Engineer: The target is a Fido domain-containing protein from Bacilli: MRYLTEPEIIMLNGLLIKKYSPMEPIGVVEPNSLNMSVELPKQVVFNQELYPSIPEKAGILYKNLVIKHCFANANKRTALASLGLFLKYNGWQLLAGNKDAEDFTVAIALDSNMALTTISNWIEKNSAMPKIR

The starting binder is a nanobody: QGQLVESGGGLVQPGGSLRLSCADAGSLSNTVAKAWYRQAPGKERELVAYIFTFDYINYADFVKGRFTISRDNAKSTLYLQMNSLKPEDTAMYYCARRDSSDFDDRTYWGQGTRVTVSA

This is the structural model for those sequences.
């Protein structure tokens, strides 16, 4: 299992701002929220992972990066890019078309109470899983 | 852009039913969601239901299974079936469309249709 780090997500945010909105300020505005977003996928409670599957781990990371507004700008872009990178690190590949993934990211922002199971099911439905060795 | 036009409002007795329609000629490939909102006199506008392009639906808690949002993509029309109506449902009902391009979202509103529930 390979998790994203805060520096990696900060780097993605900076790169995405430079590419898509270069006049916008770069910065972490909610450092506690960023730390929580990175650490939640790793959580273990009573010797059980709180988010045991890759779609659930990816889902909670993705959701929080959308809704917690960790960055001055490009929160939705950073959340979607982080989702793709997390999946890739763990042998998955997001297959949703760019428009479909963008729309789903916006939907999470519009309904901040969206259930994790809705998000993890969407990730699983729209991803290629690891093939056999 | 595009006009949202609501219809189907009116006066109905408690326990009655109404079906609201929203014609949305401006619905484009950049639409993420369509919604019904309502505003009672002296209150803030509140969400009734969302329907997203990937068919995820969310209802406000007060709906409690009484209302059903649906759409007919061929007719570019959004519906709200309202059953078991209560006096508390009296409000102006608005159709809304949420568009997004490049993660930059915009909301377009209709003019509203009035629903009155009284004996």
């Amino acid at each position: 299992m390979r998790y994203l780090t805060e520096p990696e997500i900060i780097m993605l945010n900076g790169l995405l701002i430079k590419k898509y909105s270069p006049m916008e300020p770069i910065g972490v505005v909610e450092p506690n929220s960023l730390n929580m977003s990175v650490e939640l996928p790793k959580q273990v409670v009573f010797n059980q992972e709180l988010y045991p599957s890759i779609p659930e781990k990816a889902g909670i990371l993705y959701k929080n990066l959308v809704i917690k507004h960790c960055f001055a700008n490009a929160n939705k872009r950073t959340a979607l890019a982080s989702l793709g990178l997390f999946l890739k690190y763990n042998g998955w590949q997001l297959l949703a078309g760019n428009k479909d993934a963008e729309d789903f990211t916006v939907a999470i922002a519009l309904d901040s109470n969206m259930a994790l199971t809705t998000i993890s099911n969407w990730i699983e439905k729209n991803s290629a899983m690891p093939k056999i060795r | 852009q595009g006009q949202l036009v609501e219809s189907g409002g009116g006066l109905v007795q408690p326990g009655g039913s109404l079906r609201l329609s929203c014609a949305d000629a401006g619905s484009l490939s950049n639409t993420v969601a369509k919604a019904w909102y309502r505003q009672a006199p002296g209150k803030e506008r509140e969400l009734v239901a969302y329907i997203f392009t990937f068919d995820y639906i969310n209802y406000a808690d007060f709906v409690k299974g009484r209302f059903t949002i649906s759409r007919d993509n061929a007719k570019s029309t959004l519906y709200l079936q309202m059953n078991s109506l209560k006096p508390e449902d009296t409000a102006m009902y608005y159709c809304a469309r949420r568009d997004s391009s490049d993660f930059d979202d915009r909301t377009y509103w209709g003019q509203g249709t009035r629903v009155t529930v009284s004996a």

How does it sit on the target?

Analyst: All the complexes here are computed models, so the binding outcomes are predictions too, with nothing measured. Numbering runs sequentially along each chain and follows no antibody scheme.

The nanobody covers a mostly helical site. Its CDR1 rests Val32 against target Asp103 and Val106. In CDR2, Phe52 lies on target Ala107 and Leu110, and Phe54 on target Phe104 and Ala107. Binder Tyr56 and Asn58 hydrogen-bond to target Asp111, with Tyr56 also touching target Met114 and Thr118. In CDR3, Arg98 meets target Leu110, Ser100 meets target Lys99 and Val106, and Asp102 pairs with target Arg77. Binder Phe103 nestles among target Lys76, Arg77, Leu80, Glu102 and Thr105.

Engineer: That design is the reference until a round improves on it. How does Asp102Gln affect the thermodynamic favourability of binding?

Analyst: It goes down sharply in the prediction. Binder Asp102 makes a salt bridge and a backbone hydrogen bond with target Arg77, despite lying near the negative target Glu102. With glutamine, the binder has no reliable placement, so contacts cannot tell us whether length or charge is responsible.

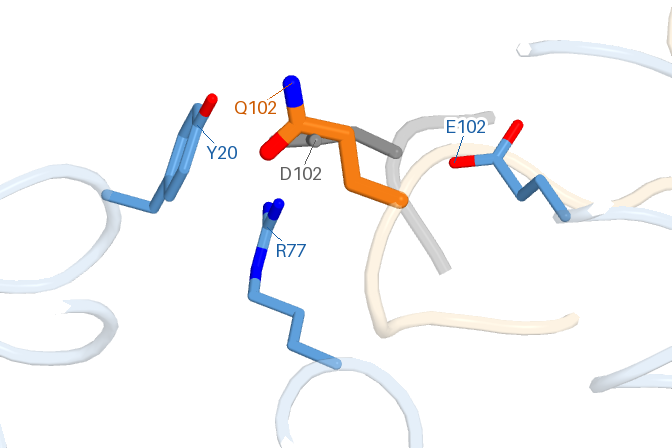
Asp102Gln, laid onto the earlier design's pose, with the old side chain gray, the new one orange, and target Tyr20, Arg77 and Glu102 blue. Dashes in these pictures mark polar contacts in a single prediction; the text follows the consensus of the predictions, so the two can differ.

Engineer: Does Asn58Ser disrupt association with the target?

Analyst: No, predicted association is strongly promoted, and this becomes the reference. Both side chains hydrogen-bond to target Asp111, so the contacts don't explain the gain. Perhaps the smaller serine makes that bond with less crowding.

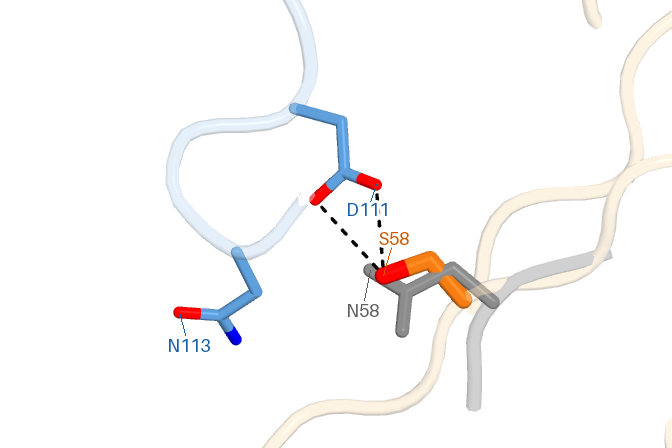
Asn58Ser beside target Asp111 and Asn113.

Engineer: We are deciding what to keep, so should Phe103Met bind worse than the reference?

Analyst: Yes, it is expected to bind far worse. The binder's phenylalanine lies against target Lys76, Arg77, Glu102 and Thr105, whereas the methionine variant finds no convincing position. Long charged side chains have hydrocarbon stems, and a broad, rigid ring probably covers them better than a flexible chain does.

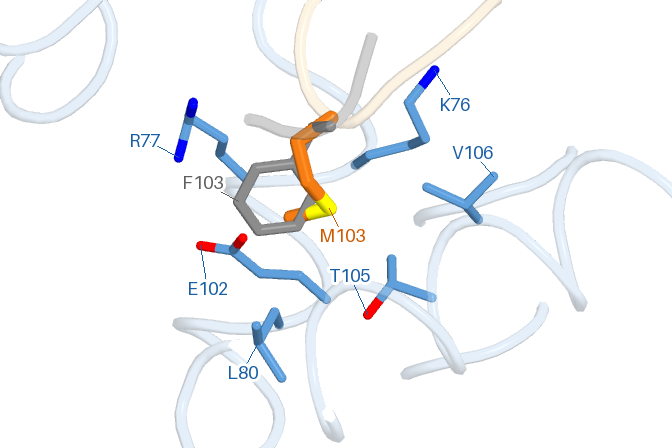
Phe103Met among target Lys76, Arg77, Leu80, Glu102, Thr105 and Val106.

Engineer: Is binding gained or reduced with Lys34Arg?

Analyst: Neither; modelled binding is about the same, and lysine stays. This CDR1 replacement keeps the positive charge, and neither residue has a lasting contact with the target.

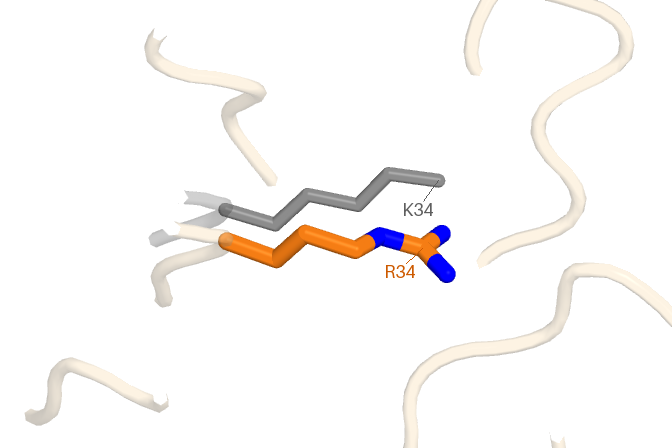
Lys34Arg, with no target residue near enough to draw.

Engineer: In which direction does Tyr50Arg push binding?

Analyst: Nowhere much in the prediction, so tyrosine stays. In CDR2, its ring leans on target Leu110. Arginine instead hydrogen-bonds to that residue's backbone, while binder Asp105 gains contact with target Val106. The two arrangements appear to be of similar worth.

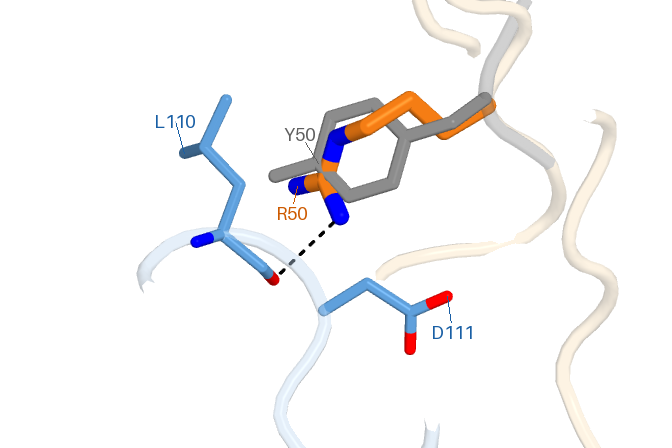
Tyr50Arg beside target Leu110 and Asp111.

Engineer: If Ser100Tyr were the only difference from the reference, would binding remain the same?

Analyst: No, it is predicted to fall steeply. Binder Ser100 makes a backbone hydrogen bond with target Lys99 and touches target Val106. The tyrosine variant cannot be placed with confidence, possibly because this part of CDR3 has no room for a large ring.

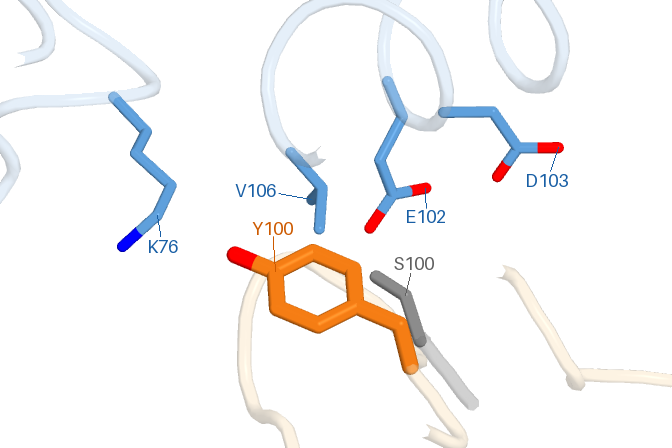
Ser100Tyr near target Lys76, Glu102, Asp103 and Val106.

Engineer: What does Asp102Trp do to the favourability of binding?

Analyst: It goes down in the model. Tryptophan gives up the salt bridge to target Arg77, spreads over target Lys76, Arg77, Leu80, Glu102 and Thr105, and makes a backbone hydrogen bond with that glutamate. Meanwhile binder Ser100 loses target Lys99 and Val106, and binder Phe103 loses target Lys76. The new ring seems to gain its contacts at its neighbours' expense.

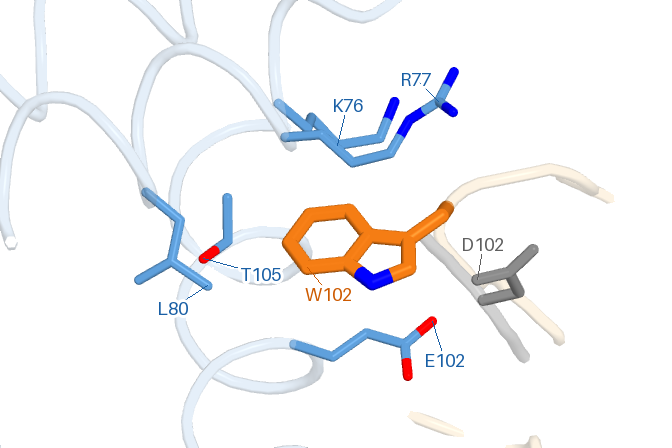
Asp102Trp with target Lys76, Arg77, Leu80, Glu102 and Thr105.

Engineer: Does Ser58His disrupt association?

Analyst: Yes, predicted association is disrupted. Histidine keeps the hydrogen bond to target Asp111 and also presses against it. CDR3 contacts change too: binder Asp102 gains a backbone hydrogen bond with target Glu102, binder Asp105 forms a salt bridge with target Lys76, and target Val106 exchanges binder Ser100 for Phe103. These contacts don't readily explain the loss, though extra bulk at binder position 58 may shift the fit.

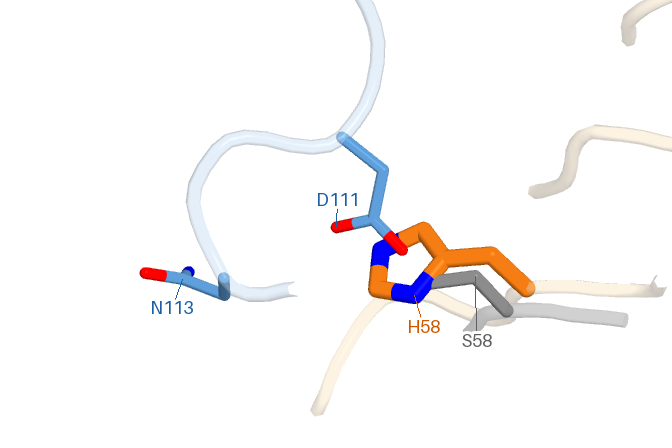
Ser58His beside target Asp111 and Asn113.

Engineer: Should the Ser100Asn variant bind worse than the reference?

Analyst: No, it is expected to bind better, and it becomes the reference. Asparagine still touches target Val106, and trades the backbone hydrogen bond with target Lys99 for a hydrogen bond to target Asp103. Binder Asp102 also gains a backbone hydrogen bond with target Glu102, and binder Phe103 reaches target Val106. A compact amide plausibly suits this spot because it can donate to the carboxylate without tyrosine's bulk.

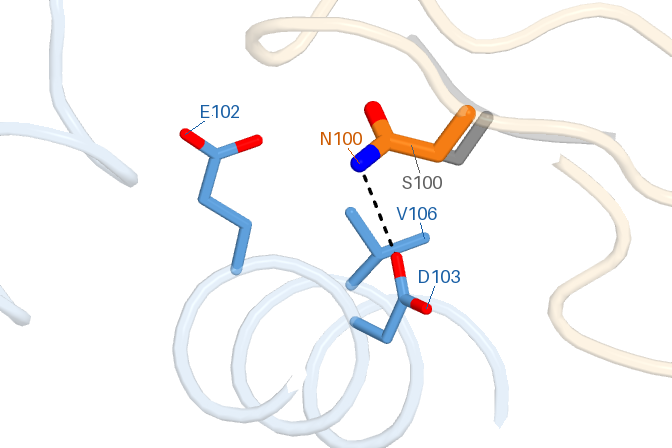
Ser100Asn near target Glu102, Asp103 and Val106.

Engineer: Is binding gained or reduced with Phe52Tyr?

Analyst: Greatly reduced, according to the prediction. Binder Phe52 covers target Ala107 and Leu110, and with tyrosine no dependable bound arrangement emerges. The only addition is a hydroxyl, which may lack either space or a hydrogen-bond partner on this nonpolar patch.

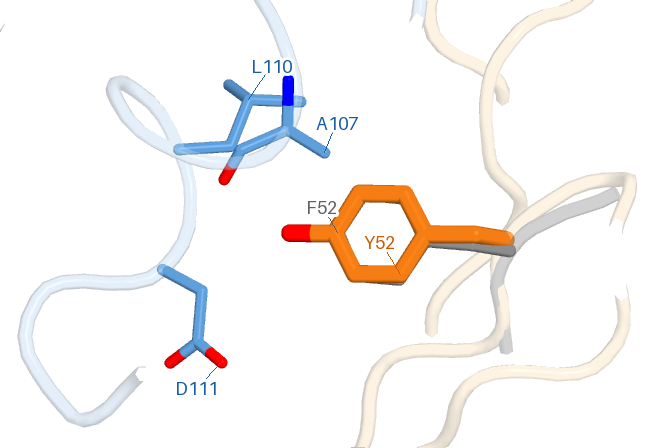
Phe52Tyr, laid onto the earlier design's pose, with target Ala107, Leu110 and Asp111.

Engineer: Which way does Arg98Lys push binding?

Analyst: Computed binding stays roughly put, and so does the reference. Both long, positive side chains rest on target Leu110. Binder Asp105 picks up target Val106 while binder Phe103 lets go of target Leu80, with no evident net effect.

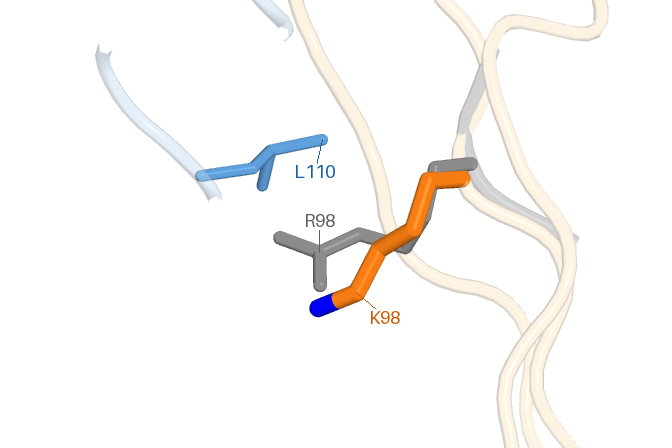
Arg98Lys beside target Leu110.

Engineer: With Arg98Ile as the only difference, would binding remain the same?

Analyst: No, predicted binding increases, and this is the new reference. Isoleucine keeps the contact with target Leu110, and an uncharged, branched hydrocarbon probably suits that leucine better than arginine or lysine does. Elsewhere, binder Asn100 gains a backbone hydrogen bond with target Lys99, binder Asp102 loses one with target Arg77, and binder Asp105 takes over from Phe103 against target Val106.

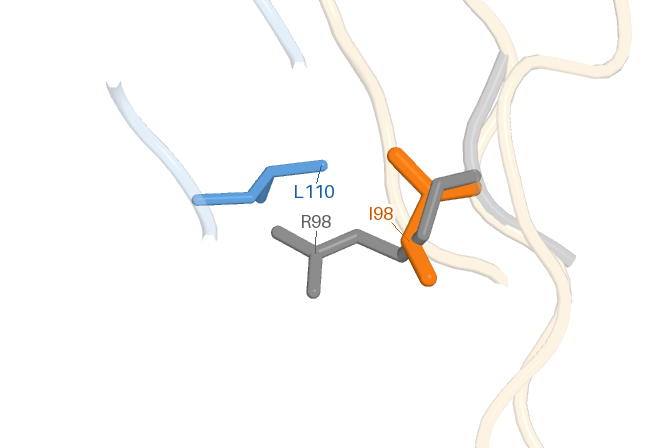
Arg98Ile beside target Leu110.

Engineer: How is the favourability of binding affected by Phe52Pro?

Analyst: It goes far down in the model. Proline makes no stable contact where the ring covered target Ala107 and Leu110, and it may also distort CDR2. Binder Tyr50, Thr53 and Ser58 gain contacts, but binder Val32, Asn100 and Asp105 lose theirs with target Asp103, Lys99 and Val106, respectively. Together with the tyrosine result, this suggests a need for a wholly nonpolar aromatic ring.

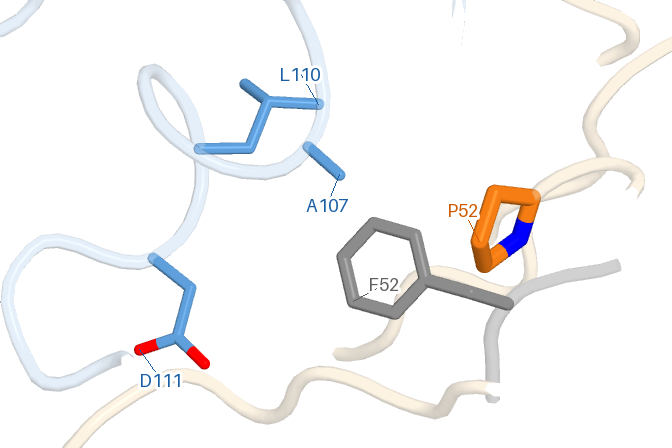
Phe52Pro near target Ala107, Leu110 and Asp111.

Engineer: Does Asp102Asn disrupt the binder's association?

Analyst: No, predicted association is essentially unaffected, and aspartate stays. Asparagine replaces the salt bridge to target Arg77 with hydrogen bonds, keeps the backbone bond with target Glu102, and removes the repulsion from that glutamate. Binder Phe103 also regains target Val106. Since glutamine and tryptophan both fare worse, a short polar side chain seems to matter more here than charge.

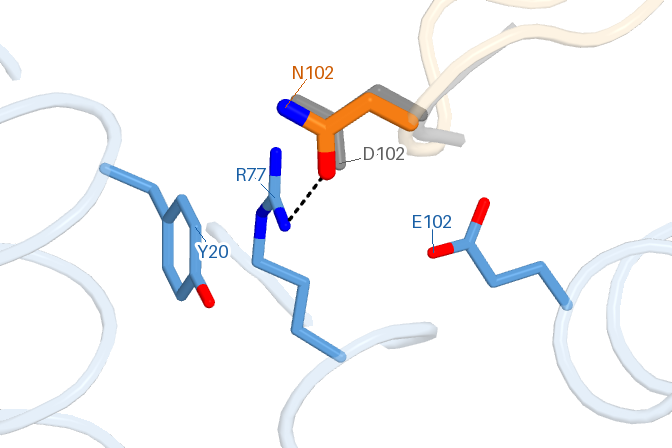
Asp102Asn with target Tyr20, Arg77 and Glu102.

Engineer: On the present reference, should Lys34Arg make binding worse?

Analyst: No, it is expected to bind about the same, so it is not carried forward. Even with the changes in CDR3, neither side chain engages the target consistently.

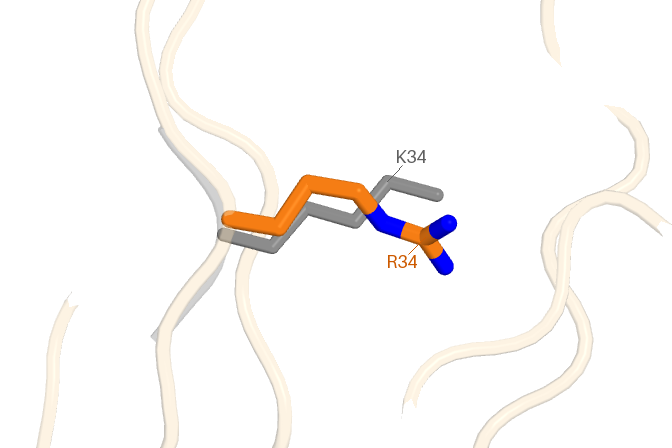
Lys34Arg, with no target residue within drawing distance.

Engineer: Is binding gained or reduced with Ser58Tyr?

Analyst: Reduced, in the prediction. Tyrosine lies against target Asp111 but loses serine's hydrogen bond to it. Asparagine and histidine make that bond and still trail serine, so small size probably counts as well.

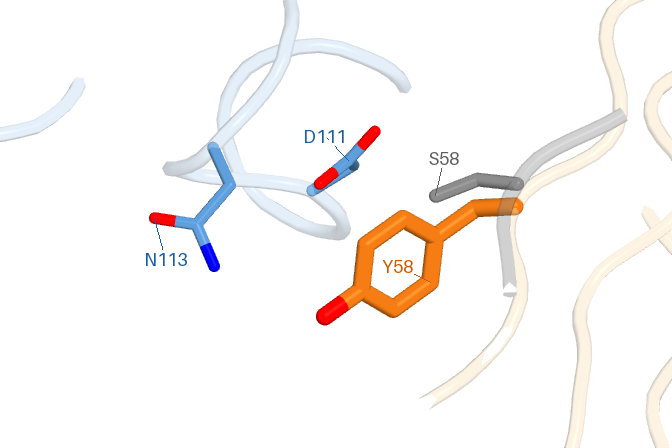
Ser58Tyr beside target Asp111 and Asn113.

Engineer: In which direction does Phe103Gly push binding?

Analyst: Steeply downward, as modelled. The ring spans target Lys76, Arg77, Leu80, Glu102 and Thr105, while glycine only grazes that glutamate. Binder Asp102 also loses its salt bridge to target Arg77 and its backbone bond with target Glu102, which suggests that the ring helps hold the adjoining loop in place.

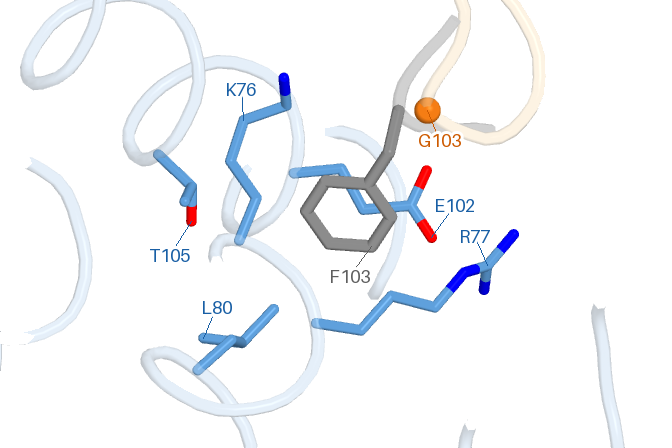
Phe103Gly with target Lys76, Arg77, Leu80, Glu102 and Thr105.

Engineer: If Phe103Arg were the only change, would binding remain the same?

Analyst: No, it is predicted to decrease greatly. Arginine keeps none of the ring's contacts, and binder Asn100 and Asp102 lose their backbone bonds with target Lys99 and Glu102, although binder Val32 gains target Val106. A positive charge is probably unwelcome beside target Lys76 and Arg77, but the methionine and glycine results point to the missing ring as the shared problem.

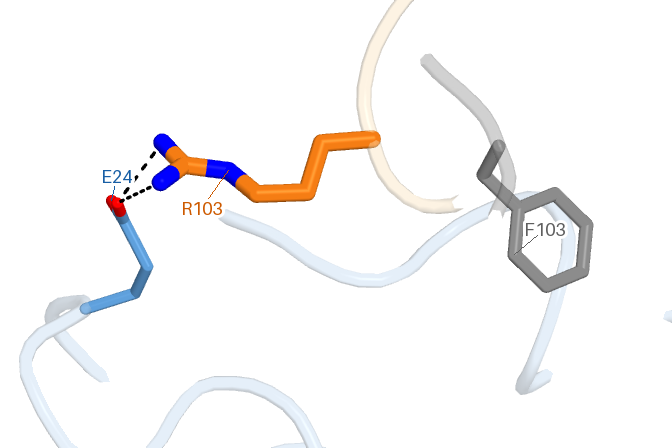
Phe103Arg, with the old binder laid onto the new pose and target Glu24 drawn.

Engineer: Which design ranks best overall?

Analyst: The one carrying Asn58Ser, Arg98Ile and Ser100Asn, which has a confidently modelled interface and is predicted to bind far better than the start. Its sequence is: QGQLVESGGGLVQPGGSLRLSCADAGSLSNTVAKAWYRQAPGKERELVAYIFTFDYISYADFVKGRFTISRDNAKSTLYLQMNSLKPEDTAMYYCARIDNSDFDDRTYWGQGTRVTVSA

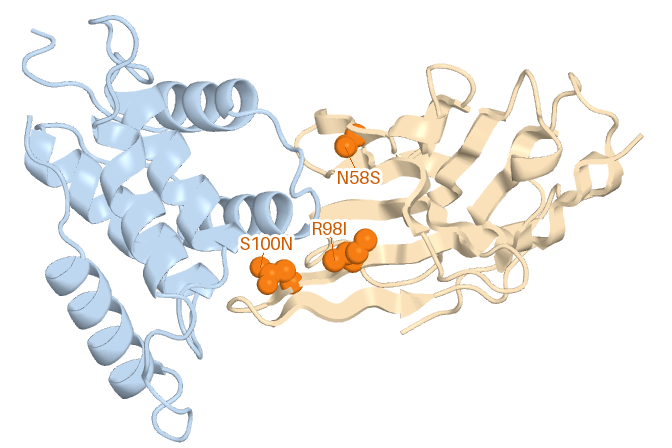
The whole final complex, with the target pale blue, the binder pale orange, and the side chains that differ from the start as orange spheres.

Engineer: What does this target want from a binder?

Analyst: The predictions favour phenylalanine at two binder positions: 52, over target Ala107 and Leu110, and 103, against target Leu80 and the polar residues around it. Binder Phe54 and Tyr56 extend the aromatic surface, though no round tests them.

Around those rings, they favour a small hydrogen-bonding serine at binder position 58 for target Asp111, a nonpolar isoleucine at 98 for target Leu110, and a compact amide at 100 for target Asp103. Binder position 102 suits a short polar partner for target Arg77, either aspartate or asparagine. Binder positions 34 and 50 tolerate arginine without benefit.

The replacements to avoid are bulky rings at binder positions 58, 100 and 102, the longer glutamine at 102, and the loss of phenylalanine at 52 or 103, where even the seemingly mild Phe52Tyr and Phe103Met carry a large predicted cost.